# Mutating a minibinder against a Terrilactibacillus universal stress protein

The target, a universal stress protein from Terrilactibacillus: MYNILVPVDGSEPSKRAINEALKLTKGREDQYQITLLYVSTSPAYFPIYAEDTTQLVLNVHELERAQGNKLLKTLKDQLHAESDVKVNTKHLLGSPAKEICQFAEKEKVDMIIMGNRGMGAFGKMILGSVSNRVIQEVNVPVLIVK

The starting design, an 87-residue minibinder: MTEVIFFAPSSSFNDNEPARRALFAFLRALGLDEEVAEKVWEKAKEFAKSPELEHPKWEHDDPDVKIEIIPDDDKGFIAVAIRRKDQ

Structure prediction before any mutation:
């Protein structure tokens, strides 16, 4: 079983990454599984009152958790409508590049497929900070989709 | 036009089956035959063994795709850039 990790955030680049994963697995769906990974960032902290600050952080975490889970379900349903490939979803809280790299190592992912922002006005590709860090830190292939 | 870049550590281009499988699966999905995929893989292995040597730019260019192999000896990986040609 070949494990493909696809970090997603609902943007057009992340949707293009999903489409490339579908193309790669087409006709051989029983040899692959796809994990859709959403990473929520840490909320900002206000040093007002410890008790009030704690409750605010908890409320923001619940909102981000619900939004991320809804995105993952929508994308999984869309994938399932187009392919029989096995799809898992995972939601993590933290720094995107760090969580992607740690998940890929822990779960022994075979490949990462990521979206990237499109080219600028001069037509040259510029890697985002997340994708650039992931490429440098993982020991598996990374497919960048523009 | 969708552009895709395949990145893998230089060490993956020896006998690492996951990296080879990933590249061949992707090139197969583009409609390239196995002979072209093997040429791309063997050239990437050549660049991975000698990243500091001056190599001629290697590319595969046909009506549907352009493939370029780009070593990054500073960061220890090889990039295979694939550009689909629009109509």
């Amino acid at each position: 079983m070949y494990n493909i990790l696809v970090p997603v955030d609902g943007s057009e680049p992340s949707k293009r990454a999903i489409n490339e994963a579908l193309k790669l697995t087409k006709g051989r769906e029983d040899q692959y599984q796809i994990t859709l990974l959403y990473v929520s960032t840490s909320p900002a902290y206000f040093p007002i009152y410890a008790e009030d600050t704690t409750q605010l952080v908890l409320n923001v975490h619940e909102l981000e958790r619900a939004q991320g889970n809804k995105l993952l379900k929508t994308l999984k349903d869309q994938l399932h409508a187009e392919s029989d490939v096995k799809v898992n979803t995972k939601h993590l809280l933290g720094s995107p590049a760090k969580e992607i790299c740690q998940f890929a190592e822990k779960e022994k992912v075979d490949m990462i497929i990521m979206g990237n922002r499109g080219m600028g006005a001069f037509g040259k590709m510029i890697l985002g900070s997340v994708s650039n860090r992931v490429i440098q830190e993982v020991n598996v292939p990374v497919l960048i989709v523009k | 036009m969708t552009e895709v870049i395949f990145f893998a550590p230089s060490s993956s281009f020896n006998d690492n089956e996951p990296a080879r499988r990933a590249l061949f699966a992707f090139l197969r999905a583009l409609g390239l035959d196995e002979e072209v995929a093997e040429k791309v893989w063997e050239k990437a292995k050549e660049f991975a063994k000698s990243p500091e040597l001056e190599h001629p730019k290697w590319e595969h260019d046909d009506p549907d795709v352009k493939i370029e192999i780009i070593p990054d000896d500073d960061k220890g990986f090889i990039a295979v850039a694939i550009r689909r040609k629009d109509q």

The site centered on the target's last strand. The binder's first strand lay alongside it, making backbone hydrogen bonds to target V142, I144 and K146. Its side chains pointed alternately toward the target's M125 and I135 on one face and toward L143 on the other, where the binder's first helix also met the target.

All structures and outcomes described here came from computational prediction, judged at the binding interface, and none was measured. Each round mutated the incumbent, the best design up to that point.

## 1. R21→L

Binder R21, in the first helix, rested against target Y2. With leucine there, predicted affinity was about the same, and the starting design remained the incumbent. L21 still touched Y2, which suggests that this contact needed only a stretch of hydrocarbon and gained little from arginine's charge.

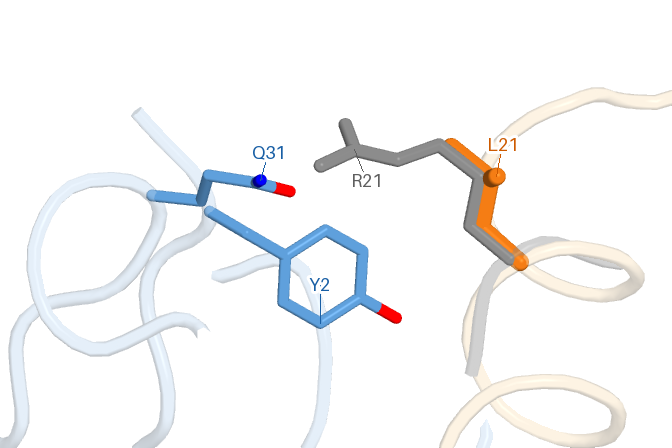
R21→L is shown near target Y2 and Q31, with the old side chain in gray, the new one in orange and target residues in blue. In every panel, a dashed line is a polar contact in that particular model; a bond that most other predictions lack is treated as absent in the text.

## 2. F7→W

Binder F7, on the first strand, lay against target I135 and I144 while its backbone hydrogen-bonded to V142. The tryptophan variant was predicted to bind more weakly and was dropped. It could not be placed reliably on the target, so its contacts were unknown. The larger indole ring may have been too bulky to fit without disturbing the strand pairing.

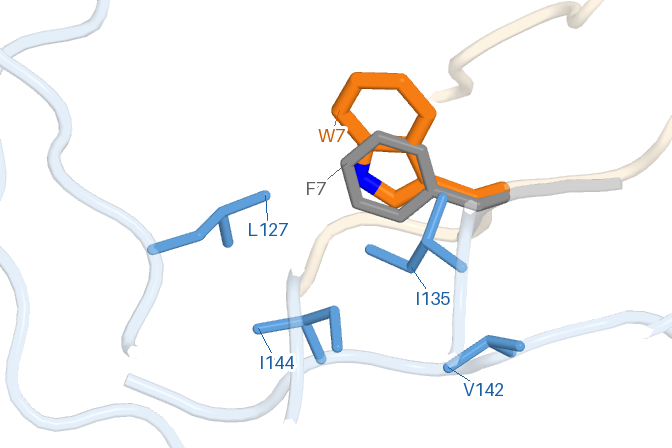
F7→W is shown with target L127, I135, V142 and I144.

## 3. E3→I

Binder E3 engaged target K146 through backbone hydrogen bonding, close packing and a salt bridge. Replacing it with isoleucine was predicted to diminish binding, and E3 stayed. No dependable bound structure emerged. Isoleucine suits a strand but cannot pair with lysine's positive charge, so losing the salt bridge was a plausible cause.

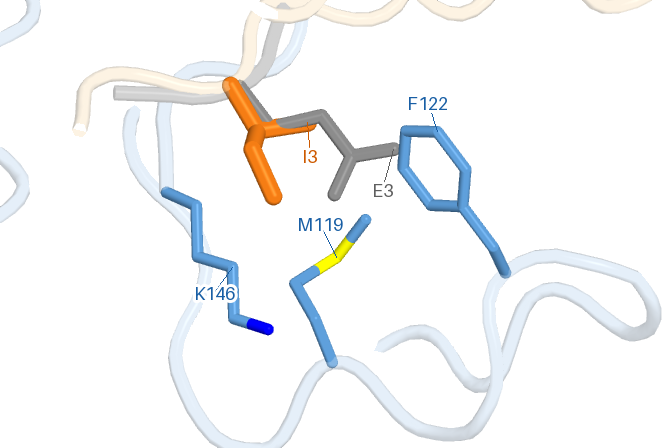
E3→I is shown with target M119, F122 and K146.

## 4. E3→Q + F7→L

Binder E3 formed the salt bridge to target K146, and binder F7 covered target I135 and I144. This pair of mutations came out behind in the prediction and was discarded. The binding arrangement was uncertain. Glutamine keeps roughly glutamate's shape without its charge, so the result fitted a need for an acid at position 3, but the smaller leucine could also have contributed.

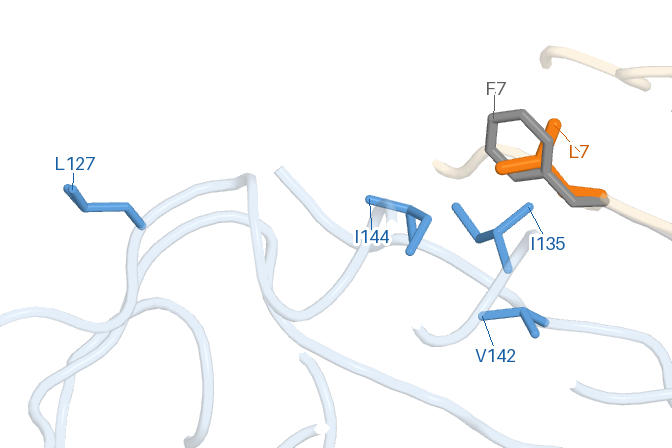
F7→L is shown with target L127, I135, V142 and I144.

## 5. E3→V + V4→K

Next to E3 and its salt bridge with target K146, binder V4 nestled among target E20, L143 and V145. Predicted affinity was far lower for the double mutant, which was set aside. The prediction settled on no trustworthy complex. Although lysine might in principle reach target E20, it probably brought a charge too close to the hydrophobic L143 and V145, while valine removed the acid at position 3. Their separate costs were unknown.

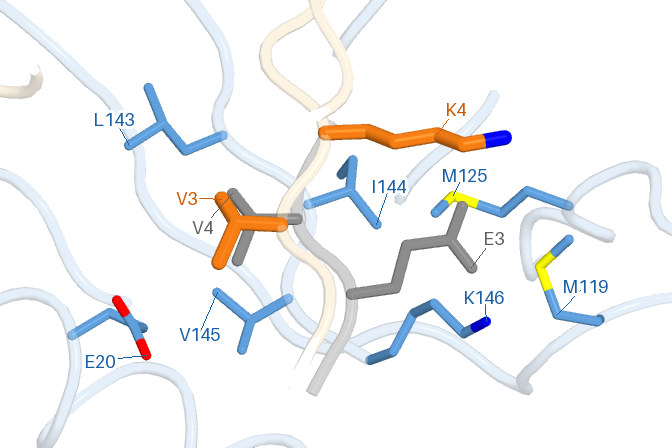
V4→K and E3→V are shown with target E20, M119, M125, L143, I144, V145 and K146.

## 6. F7→I + F77→A

Binder F7 touched target I135 and I144, and binder F77, on the fourth strand, also leaned on I135. Changing both left predicted binding about level, and the incumbent was retained. I7 kept the backbone bond to target V142 and touched M125 and I135, while A77 had no lasting contact. Neither aromatic ring seemed essential, at least with a hydrophobic, strand-favoring isoleucine at position 7.

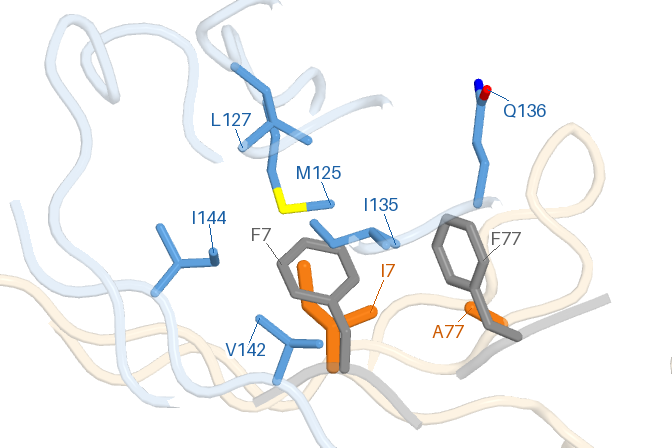
F7→I and F77→A are shown with target M125, L127, I135, Q136, V142 and I144.

## 7. I5→V

Binder I5 sat against target M125 and paired its backbone with I144. Valine made no real difference to predicted affinity and was not adopted. V5 preserved both interactions, and binder E3 and K66 now reached target F122. The extra carbon of isoleucine apparently mattered little, and the new contacts brought no evident benefit.

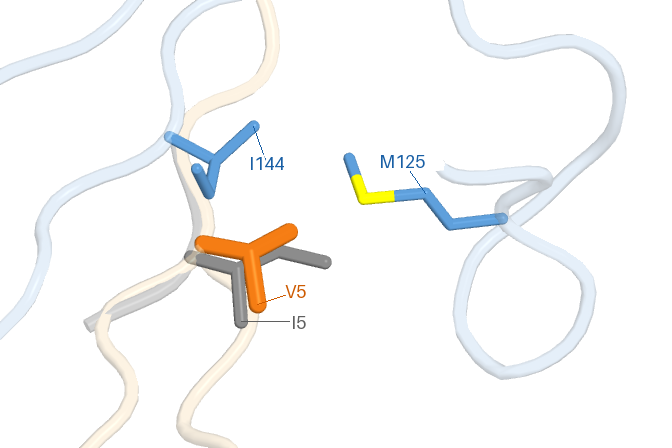
I5→V is shown with target M125 and I144.

## 8. A19→K

Binder A19, in the first helix, only grazed target P141. The lysine variant was expected to be a weaker binder, so alanine remained. Its position on the target was unresolved, and the faint original contact did little to explain the loss. Possibly a long, charged side chain had no room where the helix approached this target loop.

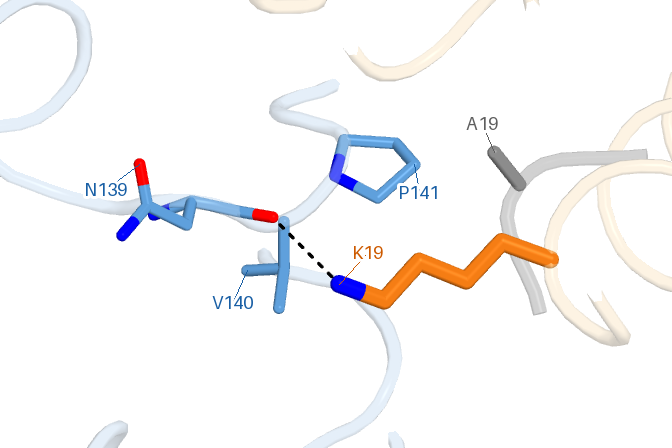
A19→K is shown with target N139, V140 and P141.

## 9. F6→W + R84→Y

Binder F6 occupied a hydrophobic patch formed by target M111, P141 and L143, whereas binder R84, on the fourth strand, had no persistent target contact. Together the mutations came out far behind in the prediction and went no further. No credible bound model was obtained. Tryptophan may have overfilled the patch, although an effect of Y84 on the binder's own fold could not be excluded.

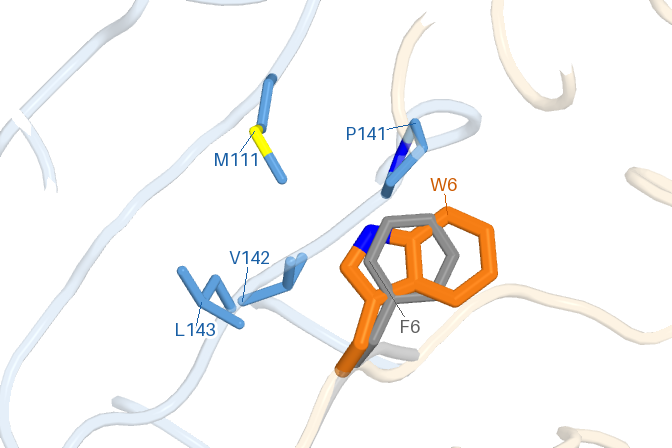
F6→W is shown with target M111, P141, V142 and L143.

## 10. I5→Y + A8→M

On the first strand, binder I5 contacted target M125 and binder A8 contacted target P141. Enlarging both gave roughly unchanged predicted affinity, and the incumbent stood. Y5 kept the M125 contact and the backbone bond to target I144, and also lay against G123 and hydrogen-bonded to its backbone. M8 only brushed P141. Position 5 appeared to have room for a ring, but any gain there may have been offset at position 8.

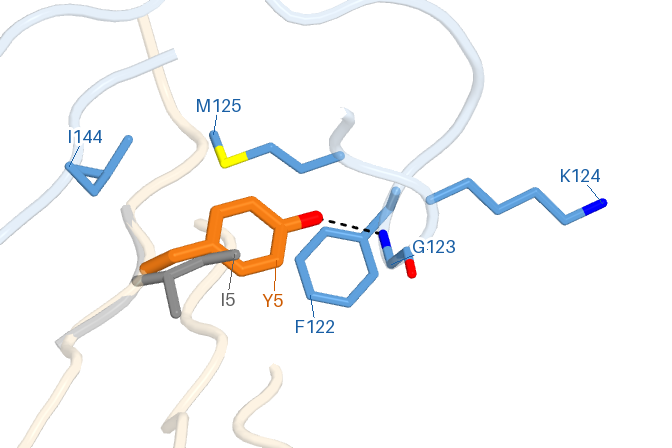
I5→Y is shown with target F122, G123, K124, M125 and I144.

## 11. F6→M + A25→V

Binder F6 lay on target M111, P141 and L143, and binder A25, in the first helix, touched target L24. The variant was predicted to bind about as tightly as the incumbent and was not kept. M6 held on to target P141 and L143, while V25 met Y2 and Y32. Binder P18, F26 and A29 gained contacts with target P141, E20 and L24, respectively, and binder A22 lost M111. The helix seemed to have resettled without a net gain.

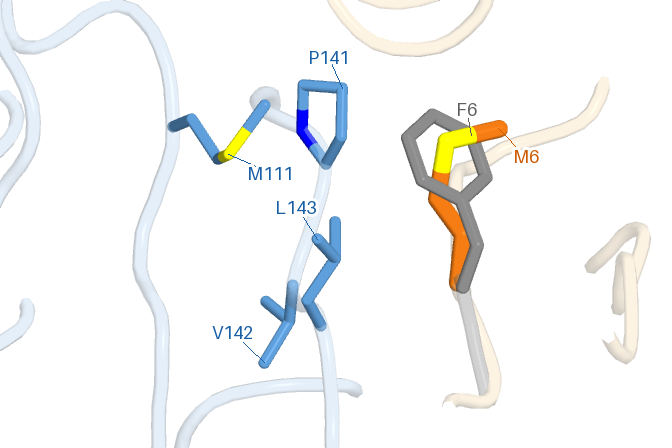
F6→M is shown with target M111, P141, V142 and L143.

## 12. A25→V

Here binder A25, the neighbor of target L24, was mutated alone. The prediction put it level with the incumbent, which was still the starting design. V25 touched target L24 and Y32, and binder A29 reached L24, but binder F6 and A22 both lost M111. This looked like an even trade, and it implied that methionine at position 6 had also been roughly neutral in round 11.

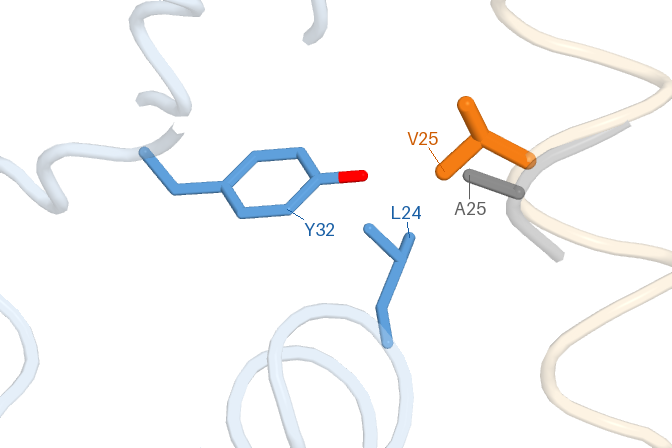
A25→V is shown with target L24 and Y32.

## 13. F26→I

Binder F26 projected from the first helix onto target L143. With isoleucine, the design was predicted to bind far more tightly, and it became the incumbent. I26 touched both L24 and L143 of the target, and binder T2 gained a hydrogen bond to target K23. Binder F6 lost M111, and binder A22 lost P141. A compact, branched side chain probably fitted between the two target leucines better than a flat ring, letting the helix seat more favorably.

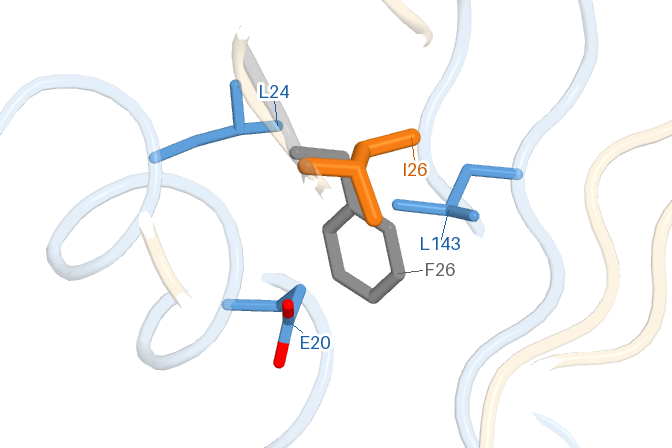
F26→I is shown with target E20, L24 and L143.

## 14. V4→Q + A22→Q

In the new incumbent, binder V4 touched target E20, L143 and V145, and binder A22 touched target M111. The two glutamines were predicted to diminish binding sharply and were rejected.

Q4 hydrogen-bonded to target E20 and kept L143 but lost V145. Q22 hydrogen-bonded to target Y2 and touched P141 in place of M111. Binder F6 regained M111, but binder I26 lost L24, and the hydrogen bonds from binder T2 to target K23 and from binder P18 to target Y2 disappeared. The longer polar side chains may have displaced the helix at a cost their own hydrogen bonds could not repay, though neither could be blamed individually.

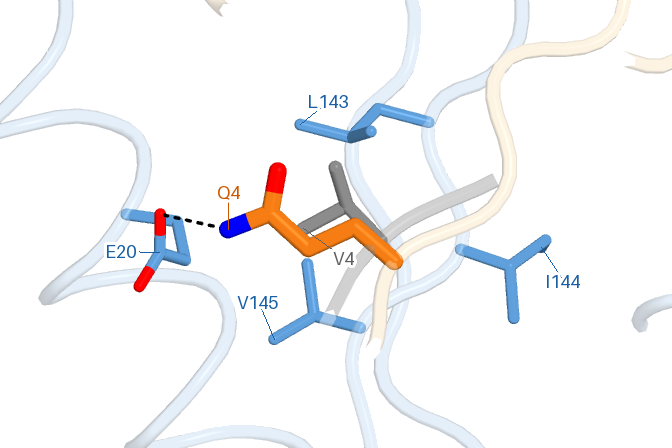
V4→Q is shown with target E20, L143, I144 and V145.

## 15. T2→S + I5→T

Binder T2 hydrogen-bonded to target K23, and binder I5 rested on target M125. Predicted affinity hardly moved with these mutations, so the F26→I design stayed. S2 made no stable contact, while T5 kept M125 and the backbone bond to target I144. The K23 bond therefore seemed dispensable, and position 5 again looked permissive.

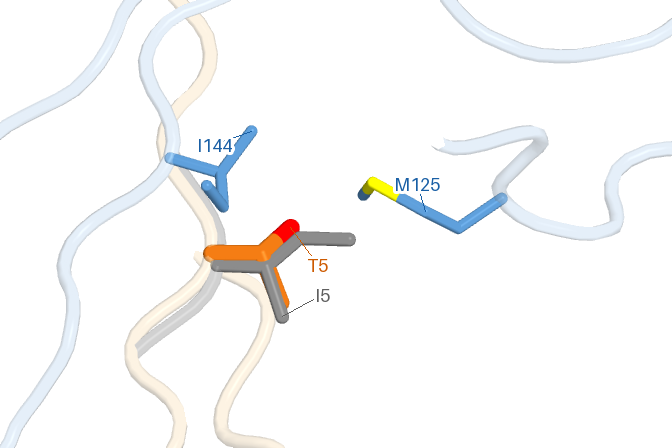
I5→T is shown with target M125 and I144.

## 16. F6→L + S50→N

Binder F6 now touched target P141 and L143, while binder S50 sat in a loop with no regular target contact. This variant was expected to be a stronger binder and became the incumbent. L6 touched only L143, binder P18 gained a contact with target P141, and N50 did not engage the target. The smaller leucine may have let the start of the helix approach P141, but it was never tested alone, and an indirect effect of N50 remained possible.

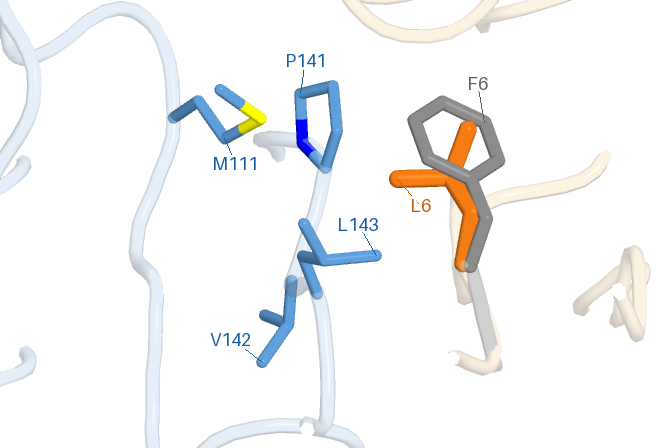
F6→L is shown with target M111, P141, V142 and L143.

## The final design

The best design carried F6→L + F26→I + S50→N. It came out far ahead of the start in the prediction, with a confidently modelled interface.

Its sequence: MTEVILFAPSSSFNDNEPARRALFAILRALGLDEEVAEKVWEKAKEFAKNPELEHPKWEHDDPDVKIEIIPDDDKGFIAVAIRRKDQ

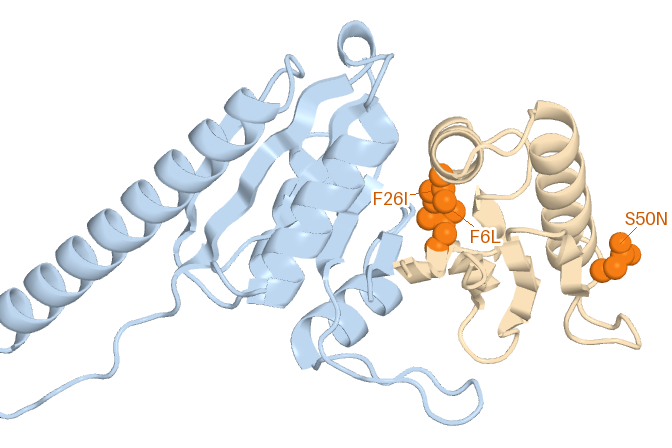
The whole final complex is shown with the target in pale blue, the binder in pale orange and the side chains that differ from the start as orange spheres.

## What this target wants

The predictions favored a binder strand paired with target V142, I144 and K146, with glutamate at binder position 3 facing K146. Every variant lacking that acid fell behind, although only one changed it alone. Around target L143, they favored modestly sized hydrophobic side chains: most clearly isoleucine at binder position 26, which also reached target L24, along with valine at 4 and leucine at 6 in the best design. Binder position 7 suited phenylalanine or, in a paired change, isoleucine against target I135. Positions 5, 21 and 25 tolerated the substitutions tried.

The predictions argued against tryptophan at binder position 7 and lysine at 19. On evidence from paired mutations only, they also disfavored tryptophan at 6 and long polar side chains at 4 and 22. Added hydrogen bonds did not reliably raise predicted affinity, and the large gain came from fitting a smaller hydrophobic side chain against the target's leucines.